Student: A tryptophan sits in a strand near this target's N terminus, offering a broad aromatic face to a binder. The target is a thioesterase domain-containing protein from Croceicoccus, and the binder is a nanobody.

Target sequence: MTWTIGAADHFVGSVLGRLFVRAESDGCARVRLEPLEHHRNVNGVYHGGAILSLIDSAIFPATMLLTGKTDLNVATIDLQTQFVAPGDLDRPLDALVTLTRETGRMTFTRGVVVQDDDVVASFTALQRKIAG

Starting nanobody: QVQLQESGGGVVGPGGSLRLACAFSGRTSALGPMAWFRQTPGEERDFVAAILLLIGMISYGDFVEGRFTITRDNAKNTVNLQMNFLKPEDTADYYCAASNGFHNGYDFAYWGQGTQVTVSS

A model of the two together, with the target as the first chain:
Amino acid sequence: MTWTIGAADHFVGSVLGRLFVRAESDGCARVRLEPLEHHRNVNGVYHGGAILSLIDSAIFPATMLLTGKTDLNVATIDLQTQFVAPGDLDRPLDALVTLTRETGRMTFTRGVVVQDDDVVASFTALQRKIAG
Amino acid sequence: QVQLQESGGGVVGPGGSLRLACAFSGRTSALGPMAWFRQTPGEERDFVAAILLLIGMISYGDFVEGRFTITRDNAKNTVNLQMNFLKPEDTADYYCAASNGFHNGYDFAYWGQGTQVTVSS
């Protein structure tokens, strides 16, 4: 089942556009950003801010899909990203999110942003659970 | 522990519109996705639309083709399905369903009684 976010969220909808979300058979979640012209930086590739915004917006829906917990609400405490290659605006970006660990109070996530098999960025993140 | 009640079904001509509502009550804080399904007699249920209540994440069945919109009304505890440009093929019983949030997908454990939509030509 593929999910869509961004239609009701002012930041995501206006900055990124619609995001497509699904669980993968290998235990990660895929969050896809379709290119829009305002994602382009001065060098003609995906703006680093668009990539960061995709990662940040992907973590919560990915965590819900990967845990299956629908009352799990989280806030991001830390996000670290390495930009390892430019993103080609002729193709979508996919954030592939993995849940590294869930504890009583925290979730630990990691992943990559890819275009097909080409790695554009890598990231790690930490979320604190908010009482539901 | 969750009760679901559909409303808004009826008879319309082709190209018409209907708005279905699903009122939900009971132990709702742990609900997974809420969904609309449809069924014609002798057929399996077809997925129409779903929404994850906490974050408003939405999915549609392929046949919807942008004609239907699922929304949540927090003030009324309803999930609504706006159906536009209705076709005779949309004639069915429409069911509201809710998941209990099981891991490994969304098992819809709670079902309403259904509301009939008829698109006559």

How do they meet?

Tutor: All structures and binding effects here are computed, not measured. Numbering is sequential along each chain, with no antibody scheme. Binder Pro33, Ala50, Met57, Ser59 and Tyr106 surround that tryptophan, Trp3. In CDR2, binder Leu54 and Ile55 lie against the target helix bearing Phe60 and Met64, while binder Ile58 pairs its backbone with that of target Thr4. CDR1 reaches a target loop at Thr70. Each variant is compared with the parent, the best design so far.

Student: Tell me plainly whether A30S with L31N helps or harms binding.

Tutor: Neither, really, in the prediction, so the parent stays. Binder Ala30 and Leu31 donate or accept backbone hydrogen bonds with target Thr70. Afterwards, Ser30 has no lasting contact and Asn31 only brushes the loop. Binder Ser29 gains a hydrogen bond to Thr70, which may compensate.

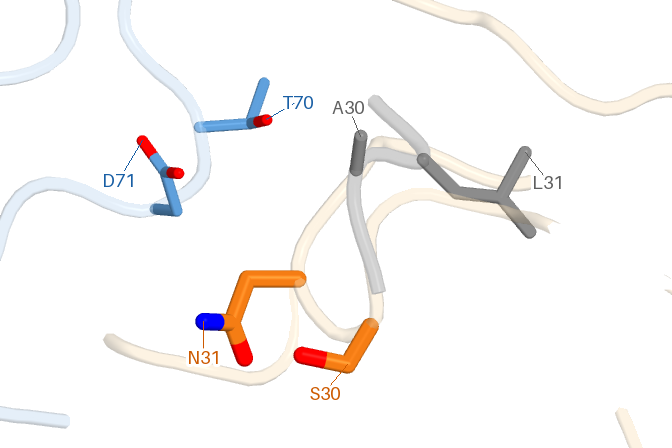
L31N and A30S near target Thr70 and Asp71, with the old binder laid onto the new pose, old side chains gray, new ones orange and target residues blue. Dashes in these pictures mark polar contacts in a single prediction; a bond that most other predictions lack is treated as absent in the text.

Student: Can M57L with F102T be regarded as beneficial?

Tutor: No, it is predicted to be detrimental. Binder Met57 reaches target Trp3, Ile5, Val21 and Pro61, whereas the shorter, branched leucine misses Val21. Binder position 102, in CDR3, grazes target Gly68 either way. Poorer filling of a hydrophobic hollow is a plausible cause, though neither change is isolated.

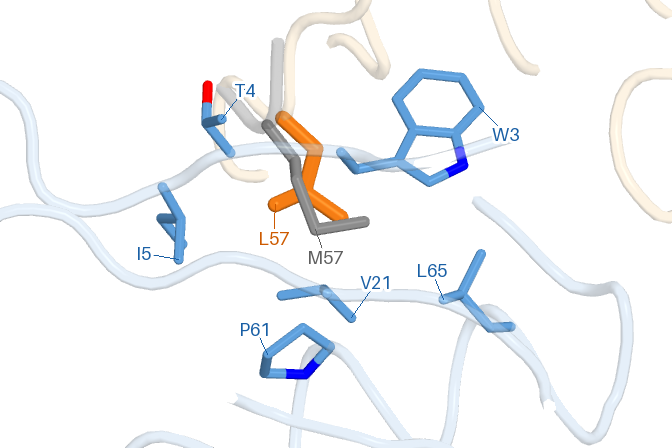
M57L among target Trp3, Ile5, Val21 and Pro61.

Student: What do I55L, M57L and I58G do to the strength of the complex?

Tutor: They weaken it greatly in the prediction, leaving no reliable placement for the binder. In the parent, Ile55 rests on target Phe60, Pro61 and Met64, Met57 fills the neighbouring hollow, and Ile58 pairs with the target strand. Reshaping the hydrophobic side chains while adding a flexible glycine may unsettle this whole stretch of CDR2.

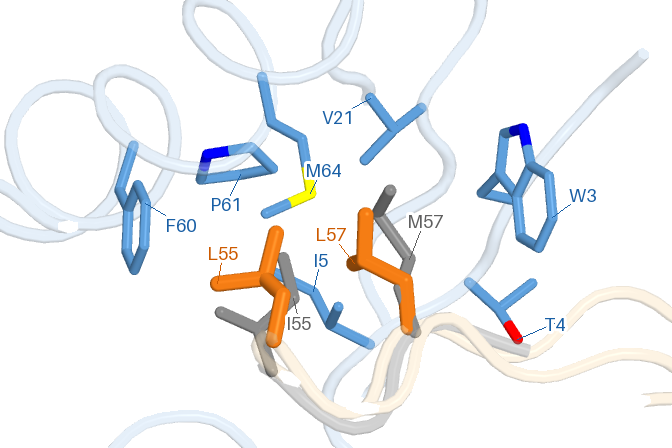
M57L and I55L with target Trp3, Ile5, Phe60, Pro61 and Met64.

Student: So if I introduce L52V and N100L, does binding go down?

Tutor: No, predicted binding goes up, and this becomes the parent. In CDR2, Leu52 only skims target Trp3 and Thr70, but Val52 settles against the tryptophan. Binder Leu54 gains contact with target Asp71, although binder Ala30 loses its hydrogen bond. CDR3 position 100 has no stable target contact before or after. The compact valine may seat better, but I cannot divide the credit.

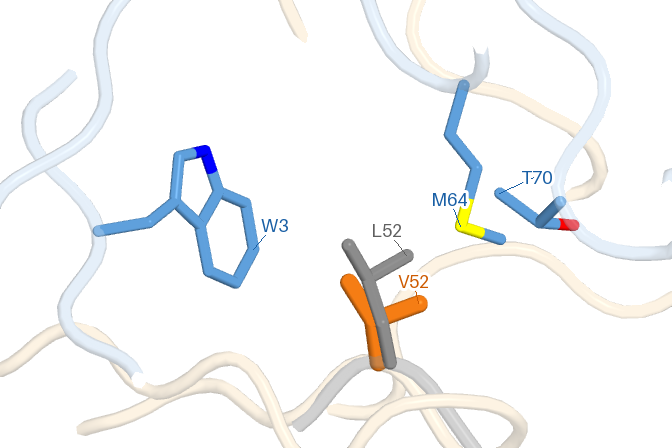
L52V beside target Trp3, Met64 and Thr70.

Student: Do M57Y, I58N and S59Q weaken or strengthen binding?

Tutor: They are predicted to weaken it severely, and no trustworthy arrangement emerges. Besides the binder's Met57 packing and Ile58 backbone pairing, this puts Ser59 at risk, which nestles against target Met1 and Trp3 and hydrogen-bonds to the backbone of target Thr2. The bulkier tyrosine and glutamine may not fit so close to the strand.

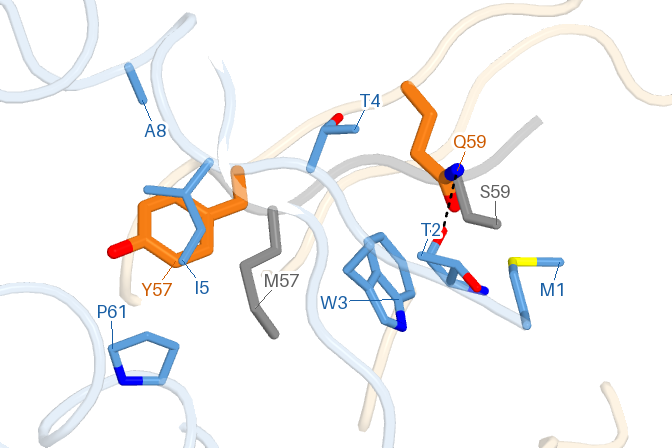
M57Y and S59Q with target Met1, Thr2, Trp3, Ile5 and Pro61.

Student: Is the combination of S29T, A50S and I58T harmful or helpful?

Tutor: Harmful, apparently, as modelled. Binder position 29 loses a faint touch on target Asp71, and Ser50 meets target Trp3 as alanine does. Binder Thr58 keeps the backbone pairing with target Thr4 but loses a further hydrogen bond to it. These small differences do not settle the cause, though a hydroxyl may suit the tryptophan's face less than a methyl does.

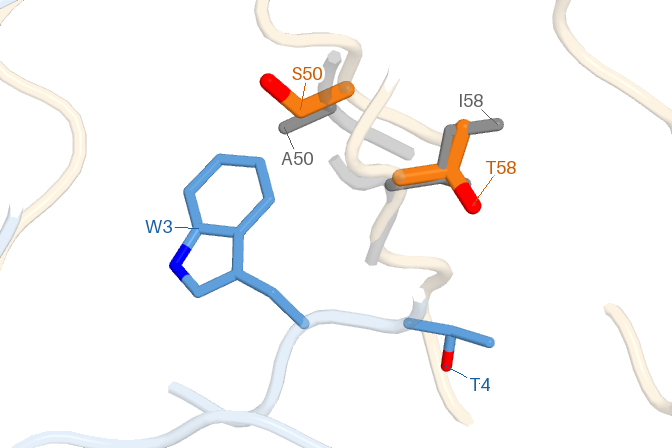
I58T and A50S beside target Trp3 and Thr4.

Student: Tell me plainly whether G32A, I58L and Y106F help or harm.

Tutor: Neither, really: computed binding is similar, and the parent stays. Binder Ala32 remains at the fringe of target Thr70. Binder Leu58 retains the pairing with target Thr4 without the further hydrogen bond, so that bond seems dispensable. In CDR3, Phe106 keeps tyrosine's contact with target Met1 and adds Trp3, but other contacts slip, including binder Pro33 on that tryptophan.

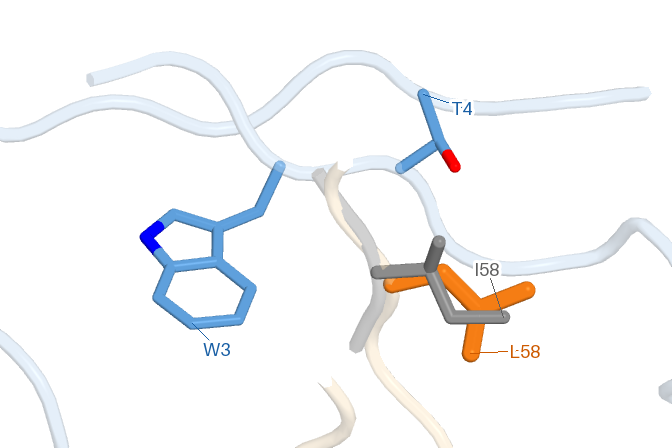
I58L beside target Trp3 and Thr4.

Student: Can G101R with G105L be regarded as beneficial?

Tutor: No, it is predicted to be inconsequential, and is not kept. Both are in CDR3. Arg101 lightly touches target Thr67, Gly68 and Thr70, where glycine only grazes Gly68. Leu105 makes new contact with target Met1 and Trp3, and the backbone of binder Leu100 bonds to target Thr70. The contacts do not explain why these additions bring no gain.

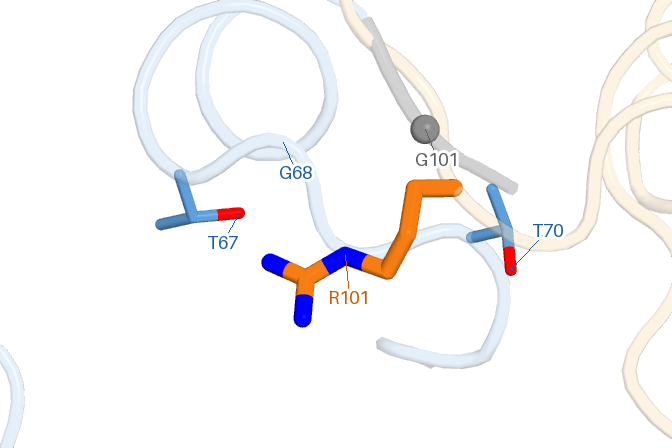
G101R near target Thr67, Gly68 and Thr70.

Student: What do L31A and M57T do to the strength of the complex?

Tutor: They weaken it sharply in the prediction, with no dependable docking left. The parent's Leu31 bonds to target Thr70 through its backbone, and its earlier replacement by asparagine is tolerated. I therefore suspect binder position 57, where threonine is short and polar for the hollow by target Ile5 and Val21. That remains an inference.

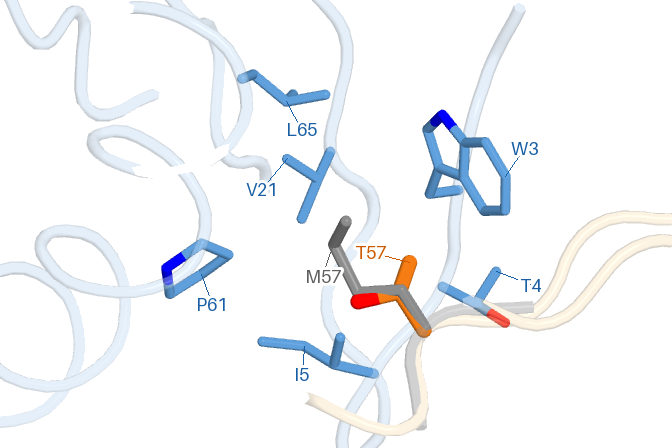
M57T, with the variant laid onto the earlier design's pose, among target Trp3, Ile5, Val21 and Pro61.

Student: So if I introduce G32S, I58L and S59Y, does binding go down?

Tutor: Yes, predicted binding drops steeply, and the binder's position becomes uncertain. Binder Gly32 scarcely meets target Thr70, and I58L also appears in a neutral variant. That points tentatively to S59Y: a large ring may crowd target Met1 and Trp3 and forfeit serine's hydrogen bond to target Thr2.

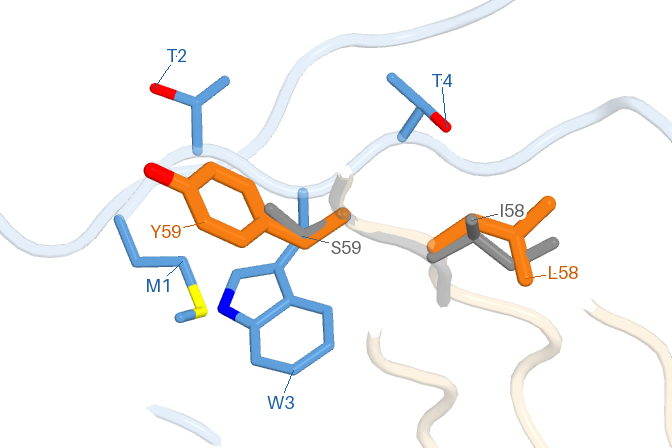
S59Y and I58L, with the variant laid onto the earlier design's pose, along target Met1 to Thr4.

Student: Do S29H and I58H weaken or strengthen binding?

Tutor: Neither; it is expected to hold steady, and the parent stays. Binder His29, like serine, just brushes target Asp71. Binder His58 keeps the pairing with target Thr4 and also leans on it. Backbone pairing needs no particular side chain, which may explain the tolerance. New hydrogen bonds from binder Phe102 and Tyr106 to target Gly68 and Trp3, respectively, bring no clear benefit.

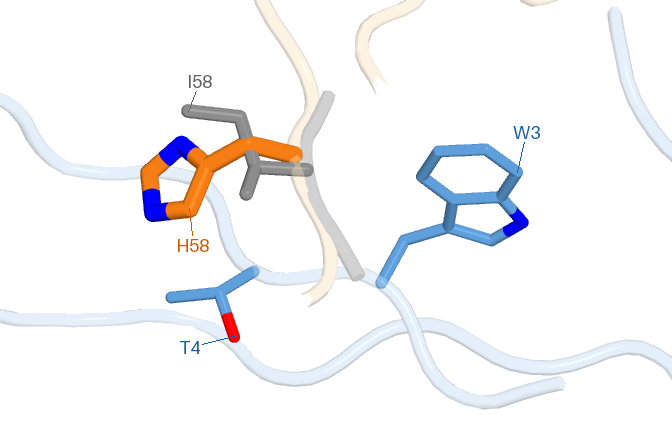
I58H beside target Trp3 and Thr4.

Student: Is A30H with V52Y harmful or helpful?

Tutor: Harmful, the prediction suggests. Binder His30 turns alanine's light contacts into hydrogen bonds with target Thr70 and Asp71. Binder Tyr52 meets target Met64 and bonds to the Thr70 backbone, but gives up valine's contact with target Trp3. Binder Leu54 also loses target Met64 and Asp71. The large ring may displace packing that is worth more than the new polar contacts.

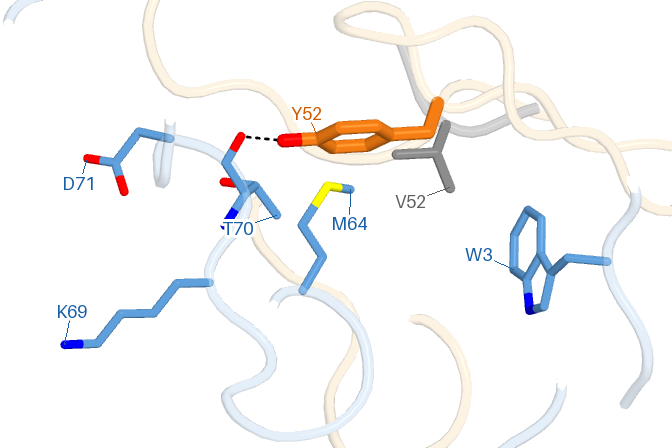
V52Y with target Trp3, Met64, Thr70 and Asp71.

Student: Tell me plainly whether P33V, G101R and F102I help or harm.

Tutor: They help, by a large predicted margin, and this becomes the parent. In CDR1, position 33 moves from target Trp3 to Thr70. Binder Arg101 goes beyond glycine's glancing contact, lying against target Gly68 and hydrogen-bonding to the backbone of target Thr67. Binder Ile102 gives up phenylalanine's contacts with target Trp3 and Met64, keeps Leu65 and Thr70, and pairs its backbone with that of Gly68. Binder Leu100 now engages target Thr70 and Asp71.

The smaller isoleucine may let CDR3 lie closer along the target loop. Since G101R brings no gain alongside G105L, the combination may matter, and no single change can claim the result.

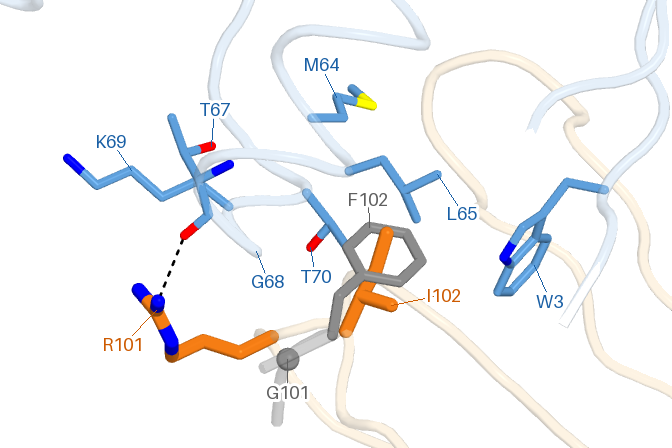
F102I and G101R with target Leu65, Thr67, Gly68 and Thr70.

Student: Can A50Y with I58T be regarded as beneficial?

Tutor: No, it is computed to be detrimental. Binder Tyr50 keeps alanine's contact with target Trp3 and adds Met1, while binder Thr58 retains only the backbone pairing with target Thr4. Binder Val33 and Leu100 lose their packing against target Thr70 and Asp71. The tyrosine may shift the binder, but I58T also occurs in an earlier weaker variant, so either could be responsible.

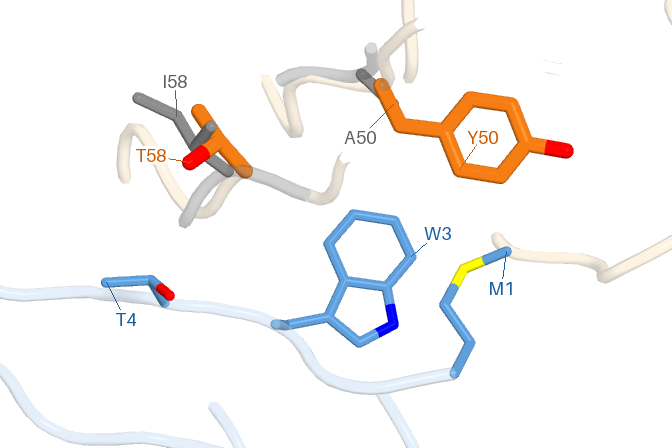
I58T and A50Y beside target Met1, Trp3 and Thr4.

Student: What do L31N, H103D and N104D do to the strength of the complex?

Tutor: Nothing notable is predicted, so the parent stays. Binder Leu31 has no lasting contact in this parent, whereas Asn31 rests on target Asp71. In CDR3, position 103 remains away from the target, and Asp104 gains only a faint touch on target Met1. Gains and losses elsewhere seem to cancel, and these peripheral positions appear to accept polar side chains.

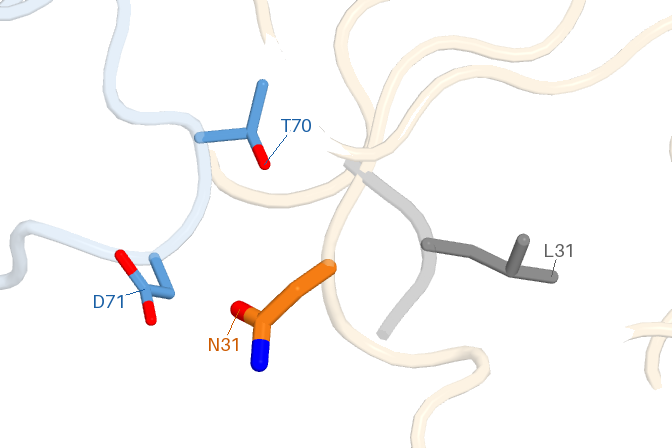
L31N near target Thr70 and Asp71, with the old binder laid onto the new pose.

Student: Which design comes out best overall?

Tutor: The one carrying P33V, L52V, N100L, G101R and F102I. It is predicted to bind far better than the start, with a confidently modelled interface.

Final sequence: QVQLQESGGGVVGPGGSLRLACAFSGRTSALGVMAWFRQTPGEERDFVAAIVLLIGMISYGDFVEGRFTITRDNAKNTVNLQMNFLKPEDTADYYCAASLRIHNGYDFAYWGQGTQVTVSS

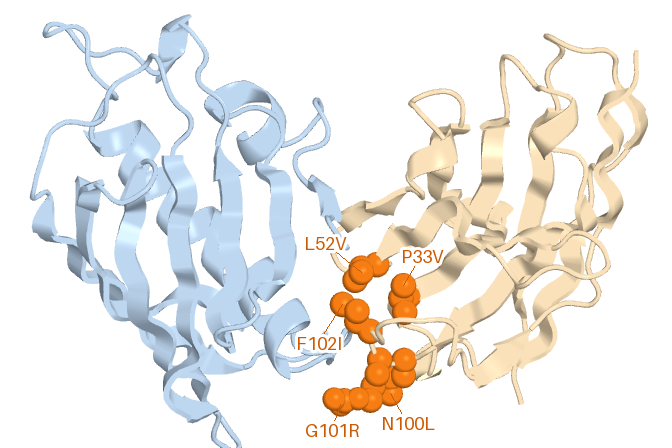
The whole final complex, with the target pale blue, the binder pale orange and side chains that differ from the start as orange spheres.

Student: What does this target want from a binder?

Tutor: The predictions favor a closely fitted hydrophobic CDR2 over target Trp3 and the nearby helix. On the binder, that means small Ala50 and compact Val52 against the tryptophan, aliphatic Leu54 and Ile55 on the helix, and long, flexible Met57 reaching target Val21. Binder position 58 supplies backbone pairing with target Thr4 and tolerates leucine or histidine, while small, polar Ser59 bonds to target Thr2. Along the target loop, they favor binder Val33, Leu100, Arg101 and Ile102 together, combining aliphatic packing with hydrogen bonds that involve the backbone.

They disfavor every variant that replaces binder Met57 or Ser59, along with those bearing serine or tyrosine at 50, tyrosine at 52 or threonine at 58, although each of these comes with other changes. They favor preserving the fit around target Trp3 over simply adding bulk or hydrogen bonds.